# A nanobody interface with a DUF3574 domain-containing protein

## The starting interface

The starting design is a 118-residue nanobody (VHH) set against a largely helical surface of the DUF3574 domain-containing protein from Fictibacillus macauensis ZFHKF-1. All structures and binding effects described here are computed, and none is measured.

Target sequence, possibly one domain of the protein: MGQFKTGVTQGFNFTTGTNYRITVGINDGDTNCQPIPTAQALAYIERVCSVTFPNGYTVLESVTGYTDRRTGRPYVQTSFVIIVLNTTEAEVLECVSLYSQRFNQRILVERTRVDYTYYK

Starting nanobody: QVQLQESGGGLVQAGGSLRLSCAASGTISSETYMGWYRQAPGKERELVAGIGSLGAARYADSVKSRFTISRDNAKNTVYLQMNSLKPEDTAVYYCAALNLGVDFTKYWGQGTQVTVSS

Here is the predicted structure of the unmutated complex.
Amino acid sequence: MGQFKTGVTQGFNFTTGTNYRITVGINDGDTNCQPIPTAQALAYIERVCSVTFPNGYTVLESVTGYTDRRTGRPYVQTSFVIIVLNTTEAEVLECVSLYSQRFNQRILVERTRVDYTYYK
Amino acid sequence: QVQLQESGGGLVQAGGSLRLSCAASGTISSETYMGWYRQAPGKERELVAGIGSLGAARYADSVKSRFTISRDNAKNTVYLQMNSLKPEDTAVYYCAALNLGVDFTKYWGQGTQVTVSS
């Protein structure tokens, strides 16, 4: 009768880091219309990310909606969610400043503490 | 459209310091990322330090803590303070500007030689 293994299965070896999630709507903030084609907006977003976050980034196409509380009117727009692990607040500020100017929009920025690893 | 002029290079003993300057002329947008690259003989050009218009700075690992990049937006000038220089820092140092606005055009200076003797 063989012995049961009493050892622990090798688990993930996590590192603690900081995750940023940036949500960028591409409608103009004043007109609520989309002035730039989606493909062109994505190309700009990716190009800025490639310079600002050379260690990696993820861009997701998404939909963002809200209802104007004064008028009851719903608004829906194409948005992009950018996920960046282990960057700096200063680099995120550089990035979102560019997007705020380019799209004339408020930019949502979320910051979370995470454990992460790269499985090999 | 954008011209970059480096200055401040030269010969220095190991452990010494130099300060490089790069003045930009022509049309510079507030969306321009600036920085320093270097190229040693027989090697590829590599990023040394970069700085965004809001002051976010990035450094190559080999120069971190020894070099400091800074930027004066009013003068369209970027600086590289290089301390504790090593012979391995010997290279031609190039100023670069990347327009992150409309066209993503990258501009280069002519380079300035930094030689660190042992």

Residues are numbered sequentially along each chain, without an antibody numbering scheme. In CDR1, Glu31 lies against target Leu98 and Tyr33 against target Val51. CDR2 residues 53 to 56 form backbone hydrogen bonds with target Glu94, while nearby Arg58 makes a salt bridge with target Glu91. From CDR3, Leu98, Leu100 and Phe104 together cover target Tyr44, Arg47, Val51 and Leu98. Each design mutates the nanobody and is compared with the incumbent, the best design up to that point.

## The three loops against the target helices

The first design evaluates Val102Trp in CDR3, and the result is a tighter predicted binder than the starting nanobody. Valine has no steady contact, whereas tryptophan reaches target Ile36, Gln40, Tyr44 and Arg102. Its broad ring probably buries surface that a short side chain leaves exposed. Binder Ser30 also gains a hydrogen bond to target Gln101. This design becomes the incumbent.

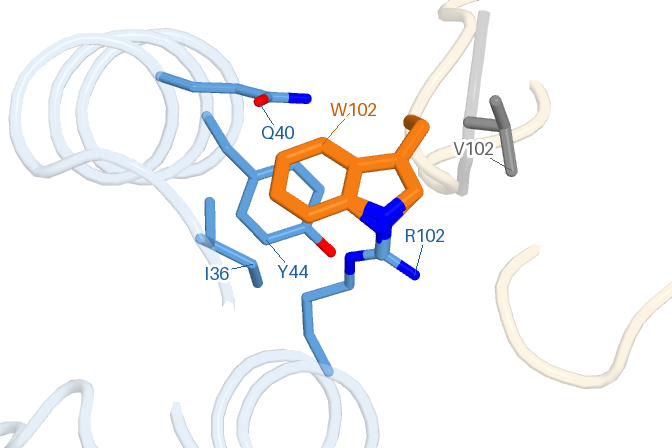
Val102Trp beside target Ile36, Gln40, Tyr44 and Arg102, with the old side chain in gray, the new one in orange and target residues in blue. Only one of the repeated predictions is pictured each time, with dashes for its possible hydrogen bonds; only those that persist from model to model count as bonds in the text.

After Met34Phe in CDR1, the predicted affinity is about the same. Neither side chain makes steady contact with the target. Neighboring Tyr33 gains packing on target Thr52 and Glu94, without evident benefit, and Met34 stays.

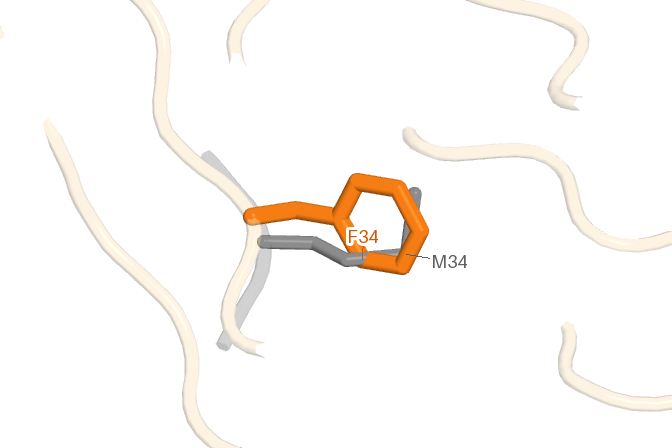
Met34Phe, with no target residue close enough to be drawn.

With Leu54His in CDR2, the nanobody is expected to grip the target less well. Histidine keeps leucine's packing on target Leu93 and Glu94 and the backbone bond to Glu94, and adds another hydrogen bond to that glutamate. Elsewhere, Ser30 loses its bond to target Gln101 and Trp102 leaves target Gln40. The added bond may not repay the cost of burying a polar ring. Leu54 is retained.

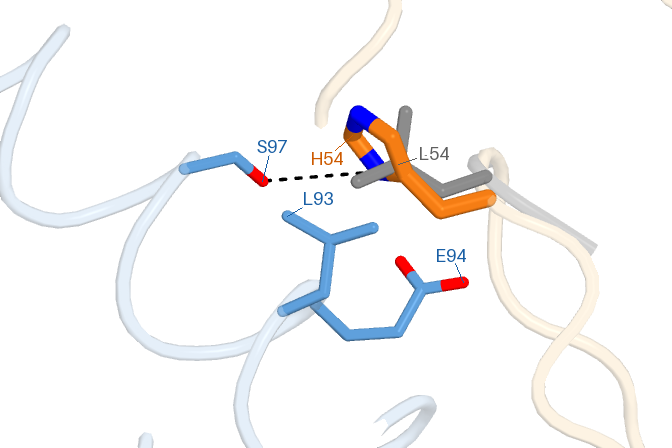
Leu54His beside target Leu93, Glu94 and Ser97.

The Leu98Phe mutation in CDR3 seems to hurt predicted binding. The binder's leucine rests on target Val51, but phenylalanine finds no steady partner. The rigid ring may fit this position poorly, and the mutation is dropped.

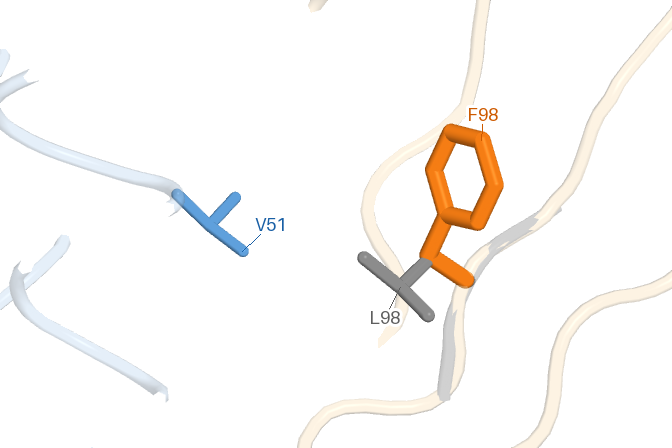
Leu98Phe near target Val51.

The next design evaluates Ser30Ile + Leu54Phe, in CDR1 and CDR2, and is predicted to bind more tightly than the incumbent. Ile30 gives up serine's hydrogen bond and only grazes target Leu98 and Gln101. Phe54 retains the contacts with target Glu94 but trades Leu93 for Ser97 and Leu98, a little further along the helix.

Other contacts shift as well. Glu31 now packs against and hydrogen-bonds to target Tyr44, the backbone bond of Leu100 moves from target Tyr44 to Arg47, and binder Leu98 leaves target Val51. The new aromatic packing is a plausible source of the gain, although this design cannot separate the mutations. Both are carried forward.

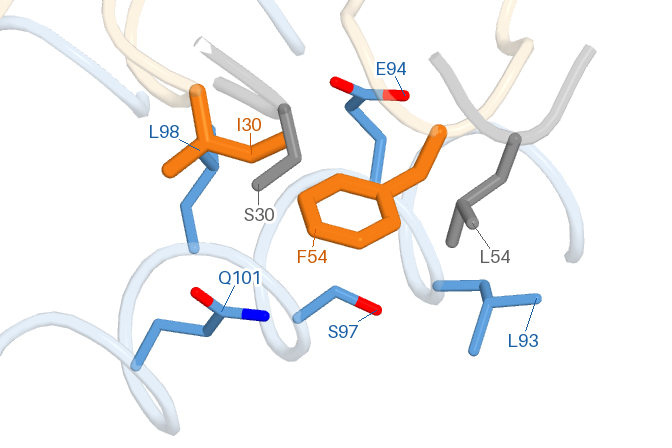
Ser30Ile + Leu54Phe with target Leu93, Glu94, Ser97, Leu98 and Gln101.

After Ile30Met + Arg58Tyr, the computed affinity is essentially unchanged. Methionine skims target Leu98 and Gln101 as isoleucine does. Arg58 in CDR2, which in the incumbent only packs on target Pro54, gives way to a tyrosine with no steady contact. Neither position appears to contribute much with these side chains, though opposing effects could cancel. The incumbent stands.

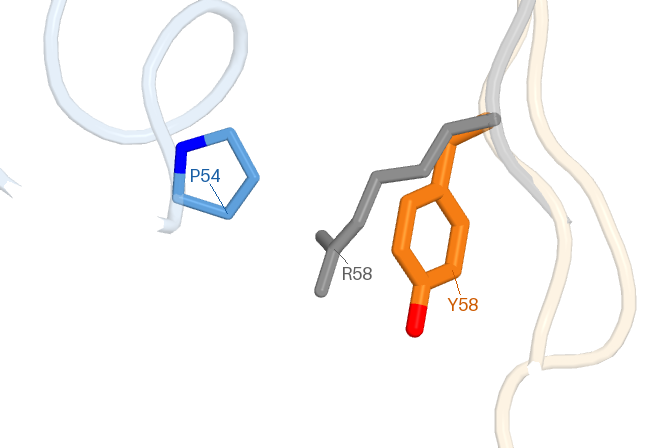
Arg58Tyr near target Pro54.

## Contacts around target Val48, Glu94 and Leu98

With Ser53Ile + Leu100Val, the modelled grip is far worse. The complex no longer has a reliable pose, so new contacts cannot be assigned. In the incumbent, Ser53 in CDR2 makes a backbone bond to target Glu94, while Leu100 in CDR3 packs on target Val48 and bonds through its backbone to Arg47. Isoleucine might crowd the first site, or valine fall short at the second. The effects cannot be separated, and neither mutation is kept.

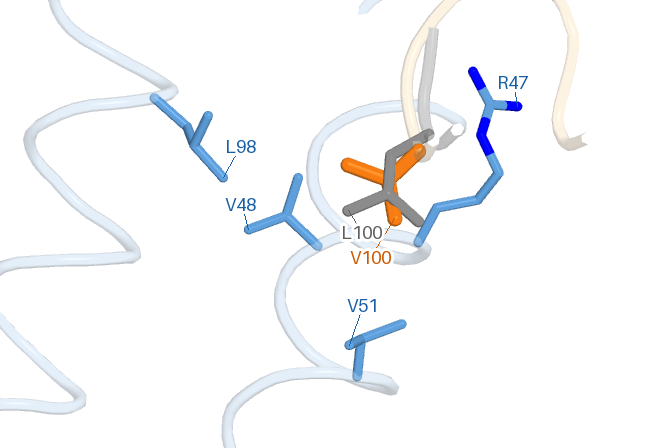
Leu100Val with target Arg47, Val48, Val51 and Leu98.

The Leu100Met mutation appears to weaken predicted binding. Methionine touches more of the hydrophobic patch, adding target Val51 and Leu98 to Val48, but its backbone bond switches from target Arg47 to Tyr44. Binder Gly101 also loses its backbone bond to Arg47, and Glu31 loses its hold on Tyr44. The longer side chain may reseat CDR3 at the expense of these polar contacts. Leucine stays.

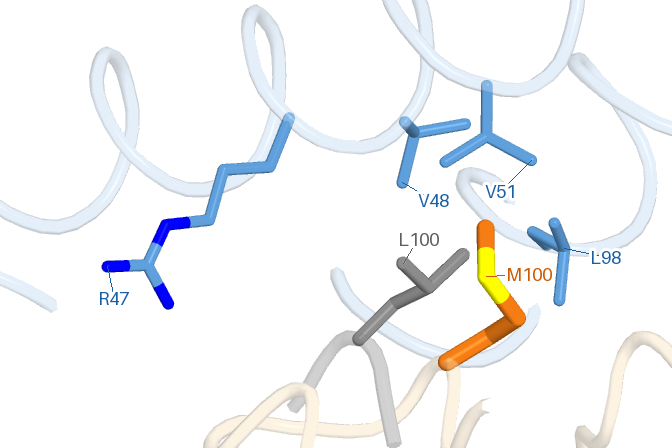
Leu100Met with target Arg47, Val48, Val51 and Leu98.

When Phe54Val is evaluated, the result is a far looser predicted binder than the incumbent. Valine keeps the contacts with target Glu94 but falls back on Leu93, missing Ser97 and Leu98. Glu31 loses target Tyr44, and the backbone bond of Leu100 returns from target Arg47 to Tyr44. This reversal suggests that the phenylalanine helps seat the other loops, a role that a small hydrophobic residue cannot fill. The mutation is discarded.

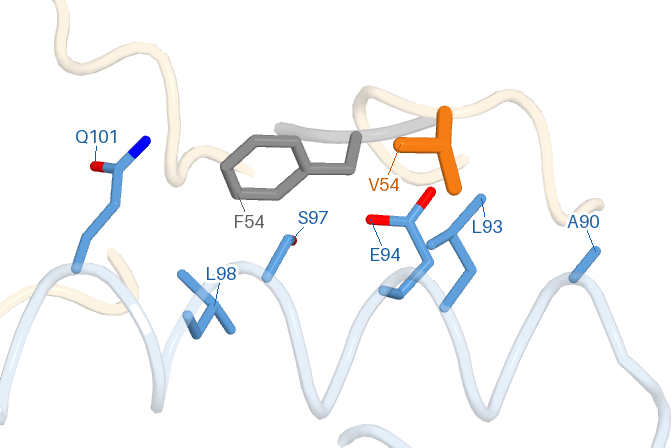
Phe54Val with target Ala90, Leu93, Glu94, Ser97, Leu98 and Gln101.

After Phe54Gln, the predicted affinity is lower. Glutamine preserves the backbone bond and the packing on target Glu94 and Ser97, but misses Leu98. Small gains nearby, including a hydrogen bond from Ser53 to target Glu94, do not compensate. The loss is smaller than with valine, which suggests that reach matters here alongside nonpolar surface. Phe54 offers both and is retained.

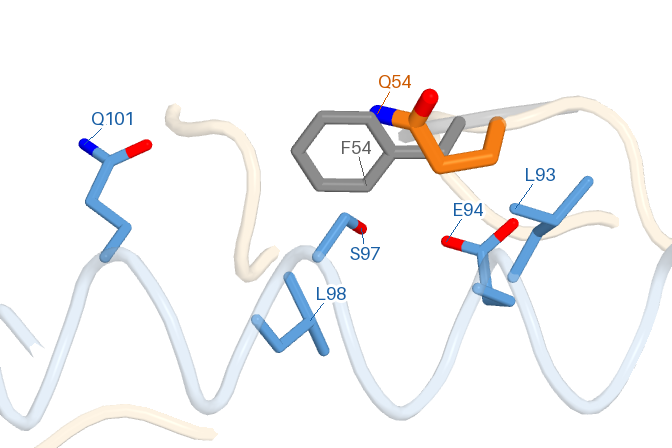
Phe54Gln with target Leu93, Glu94, Ser97, Leu98 and Gln101.

With Glu31Met in CDR1, the nanobody is predicted to grip far less well. Glutamate packs on target Tyr44 and Leu98, hydrogen-bonds to Tyr44 and forms a salt bridge with target Arg102. Methionine, similar in size but uncharged, makes no steady contact. CDR2 is also affected, as Phe54 loses target Leu98 and Ala56 loses target Glu94. The carboxylate probably anchors the pose, and Glu31 stays.

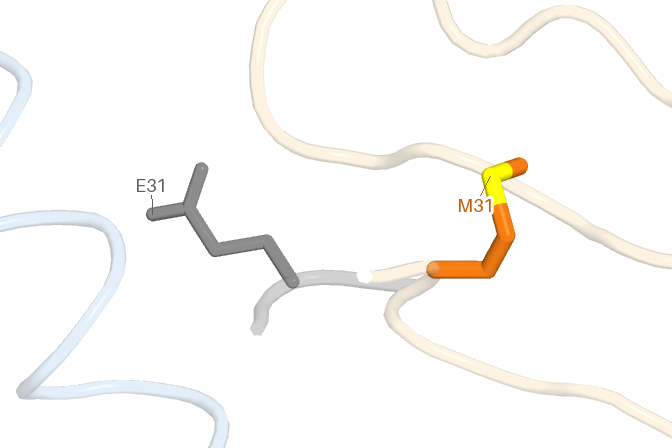
Glu31Met, with the old binder laid onto the new pose and no target residue close enough to be drawn.

The Gly55Glu mutation in CDR2 seems to do little to predicted binding. Both residues engage target Glu94 only through a backbone hydrogen bond. The new carboxylate presumably points away, which would explain why it is tolerated near an acidic target residue. The incumbent keeps glycine.

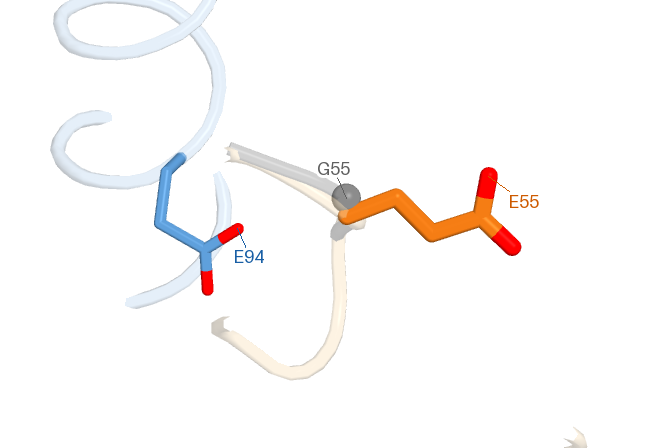
Gly55Glu beside target Glu94.

The design carrying Ala56Asn + Trp102Ser is a looser predicted binder than the incumbent. In CDR2, asparagine retains alanine's contacts with target Glu91 and Glu94 and adds Ala90. In CDR3, serine forfeits all of tryptophan's packing and merely brushes target Arg47, while Leu100 loses target Val48. Removal of the ring is the likelier cause, given its earlier benefit alone, but Asn56 is not tested separately. Neither mutation is adopted.

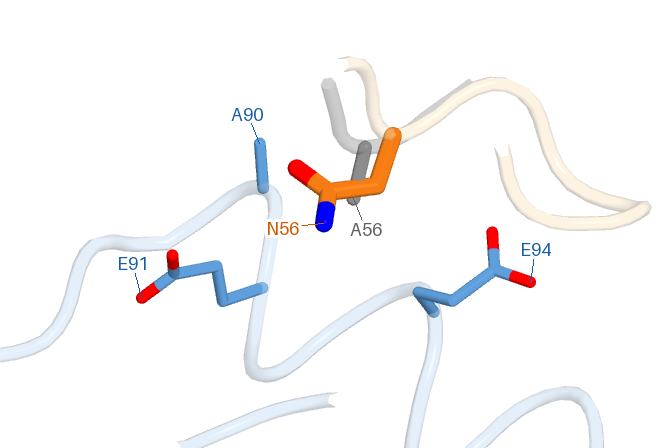
Ala56Asn with target Ala90, Glu91 and Glu94.

After Phe54Leu + Trp102Val, the computed affinity is far lower. Both positions revert to their starting residues. Leu54 keeps target Glu94 but loses Ser97 and Leu98, and Val102 exchanges tryptophan's broad footprint for a faint touch on target Arg47. Ile30 now packs on target Leu98, yet does not make up the difference. The result is consistent with both aromatics contributing, in unknown shares, and both remain in the incumbent.

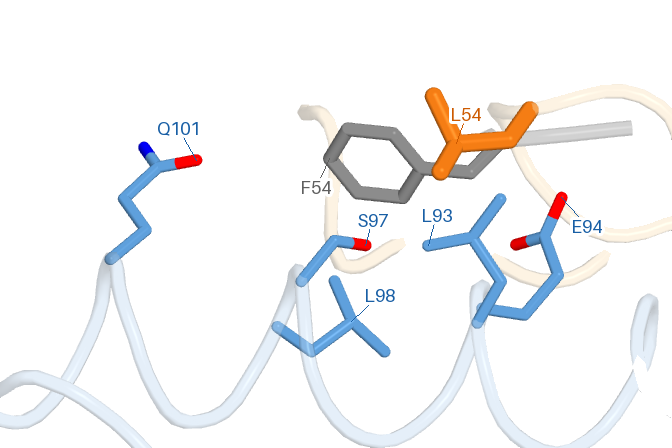
Phe54Leu with target Leu93, Glu94, Ser97, Leu98 and Gln101.

## Either side of target Val51

With Leu100Asn, the expected grip is far worse, and no dependable pose emerges. Asparagine resembles leucine in shape, but would present a polar amide where leucine packs against target Val48. Burying that amide without hydrogen-bonding partners is a plausible penalty, though no new contacts are available to confirm it. Leu100 is retained.

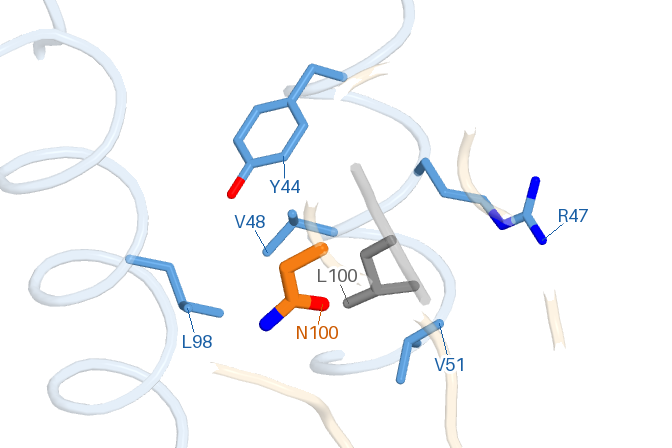
Leu100Asn with target Tyr44, Arg47, Val48, Val51 and Leu98.

The Arg58Gln mutation in CDR2 seems to help predicted binding. The incumbent's arginine only rests on target Pro54. Glutamine keeps that contact and adds hydrogen bonds to target Glu91 and the backbone of target Val51 and Thr52, while Ala56 regains target Ala90. Arginine reaches these same partners in the starting design, so the shorter amide may simply fit better in the present pose. This design becomes the incumbent.

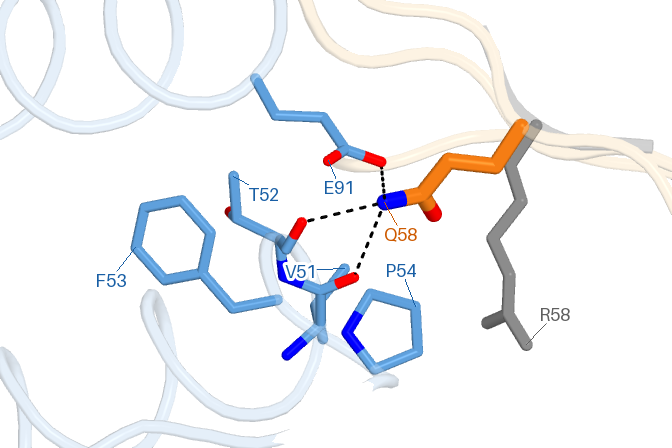
Arg58Gln with target Val51, Thr52, Phe53, Pro54 and Glu91.

Evaluating Leu100Tyr gives a looser predicted binder than the incumbent. Tyrosine keeps the backbone bond to target Arg47 and extends the packing from Val48 to Val51 and Leu98. However, Trp102 loses target Ile36 and Gln40, and Glu31 loses target Leu98. As with methionine, a larger footprint at this position appears to displace useful contacts elsewhere, and leucine stays.

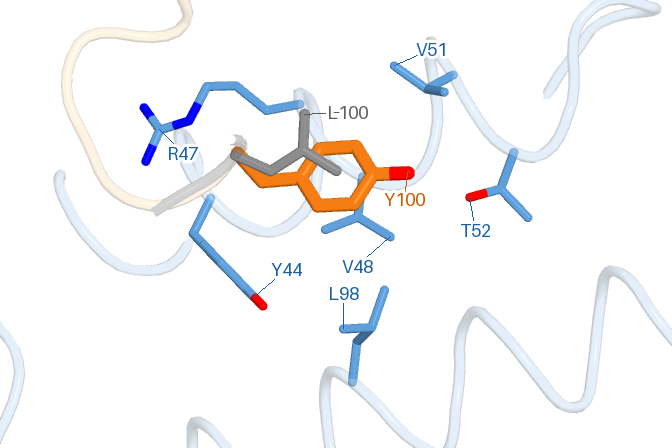
Leu100Tyr with target Tyr44, Arg47, Val48, Val51, Thr52 and Leu98.

## The resulting interface

The best design overall carries Ser30Ile + Leu54Phe + Arg58Gln + Val102Trp. It is predicted to bind far better than the starting nanobody, and its interface is modelled with confidence.

Final nanobody: QVQLQESGGGLVQAGGSLRLSCAASGTISIETYMGWYRQAPGKERELVAGIGSFGAAQYADSVKSRFTISRDNAKNTVYLQMNSLKPEDTAVYYCAALNLGWDFTKYWGQGTQVTVSS

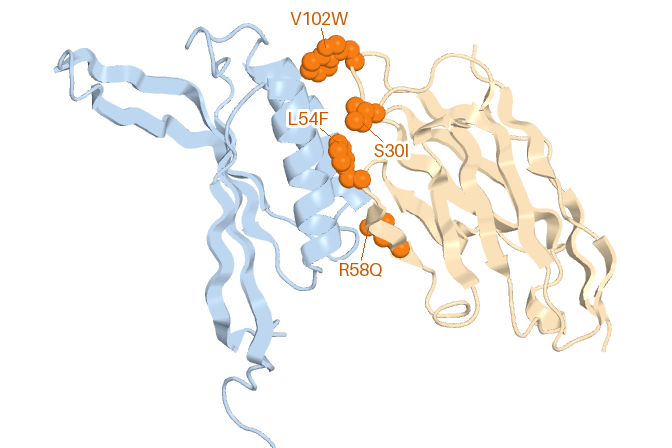
The whole final complex, with the target in pale blue, the binder in pale orange and the side chains that differ from the start as orange spheres.

The predictions favor large aromatics at two binder positions: tryptophan at 102, covering target Ile36, Gln40, Tyr44 and Arg102, and phenylalanine at 54, spanning target Glu94, Ser97 and Leu98. At 100 they favor leucine, which appears to supply enough nonpolar surface for target Val48 without disturbing its neighbors. Among polar contacts, they favor glutamate at 31, paired with target Tyr44 and Arg102, and glutamine at 58, bridging target Glu91 and the backbone of Val51 and Thr52. The backbone bonds from CDR2 to target Glu94 and from CDR3 to target Arg47 also appear worth preserving.

The predictions disfavor smaller or polar residues at binder positions 54 and 102, polar or longer ones at 100, methionine in place of the charge at 31, and phenylalanine at 98. Positions 34 and 55 tolerate the substitutions tried without predicted gain. Throughout, a mutation's added contacts are best weighed against those it costs the other loops.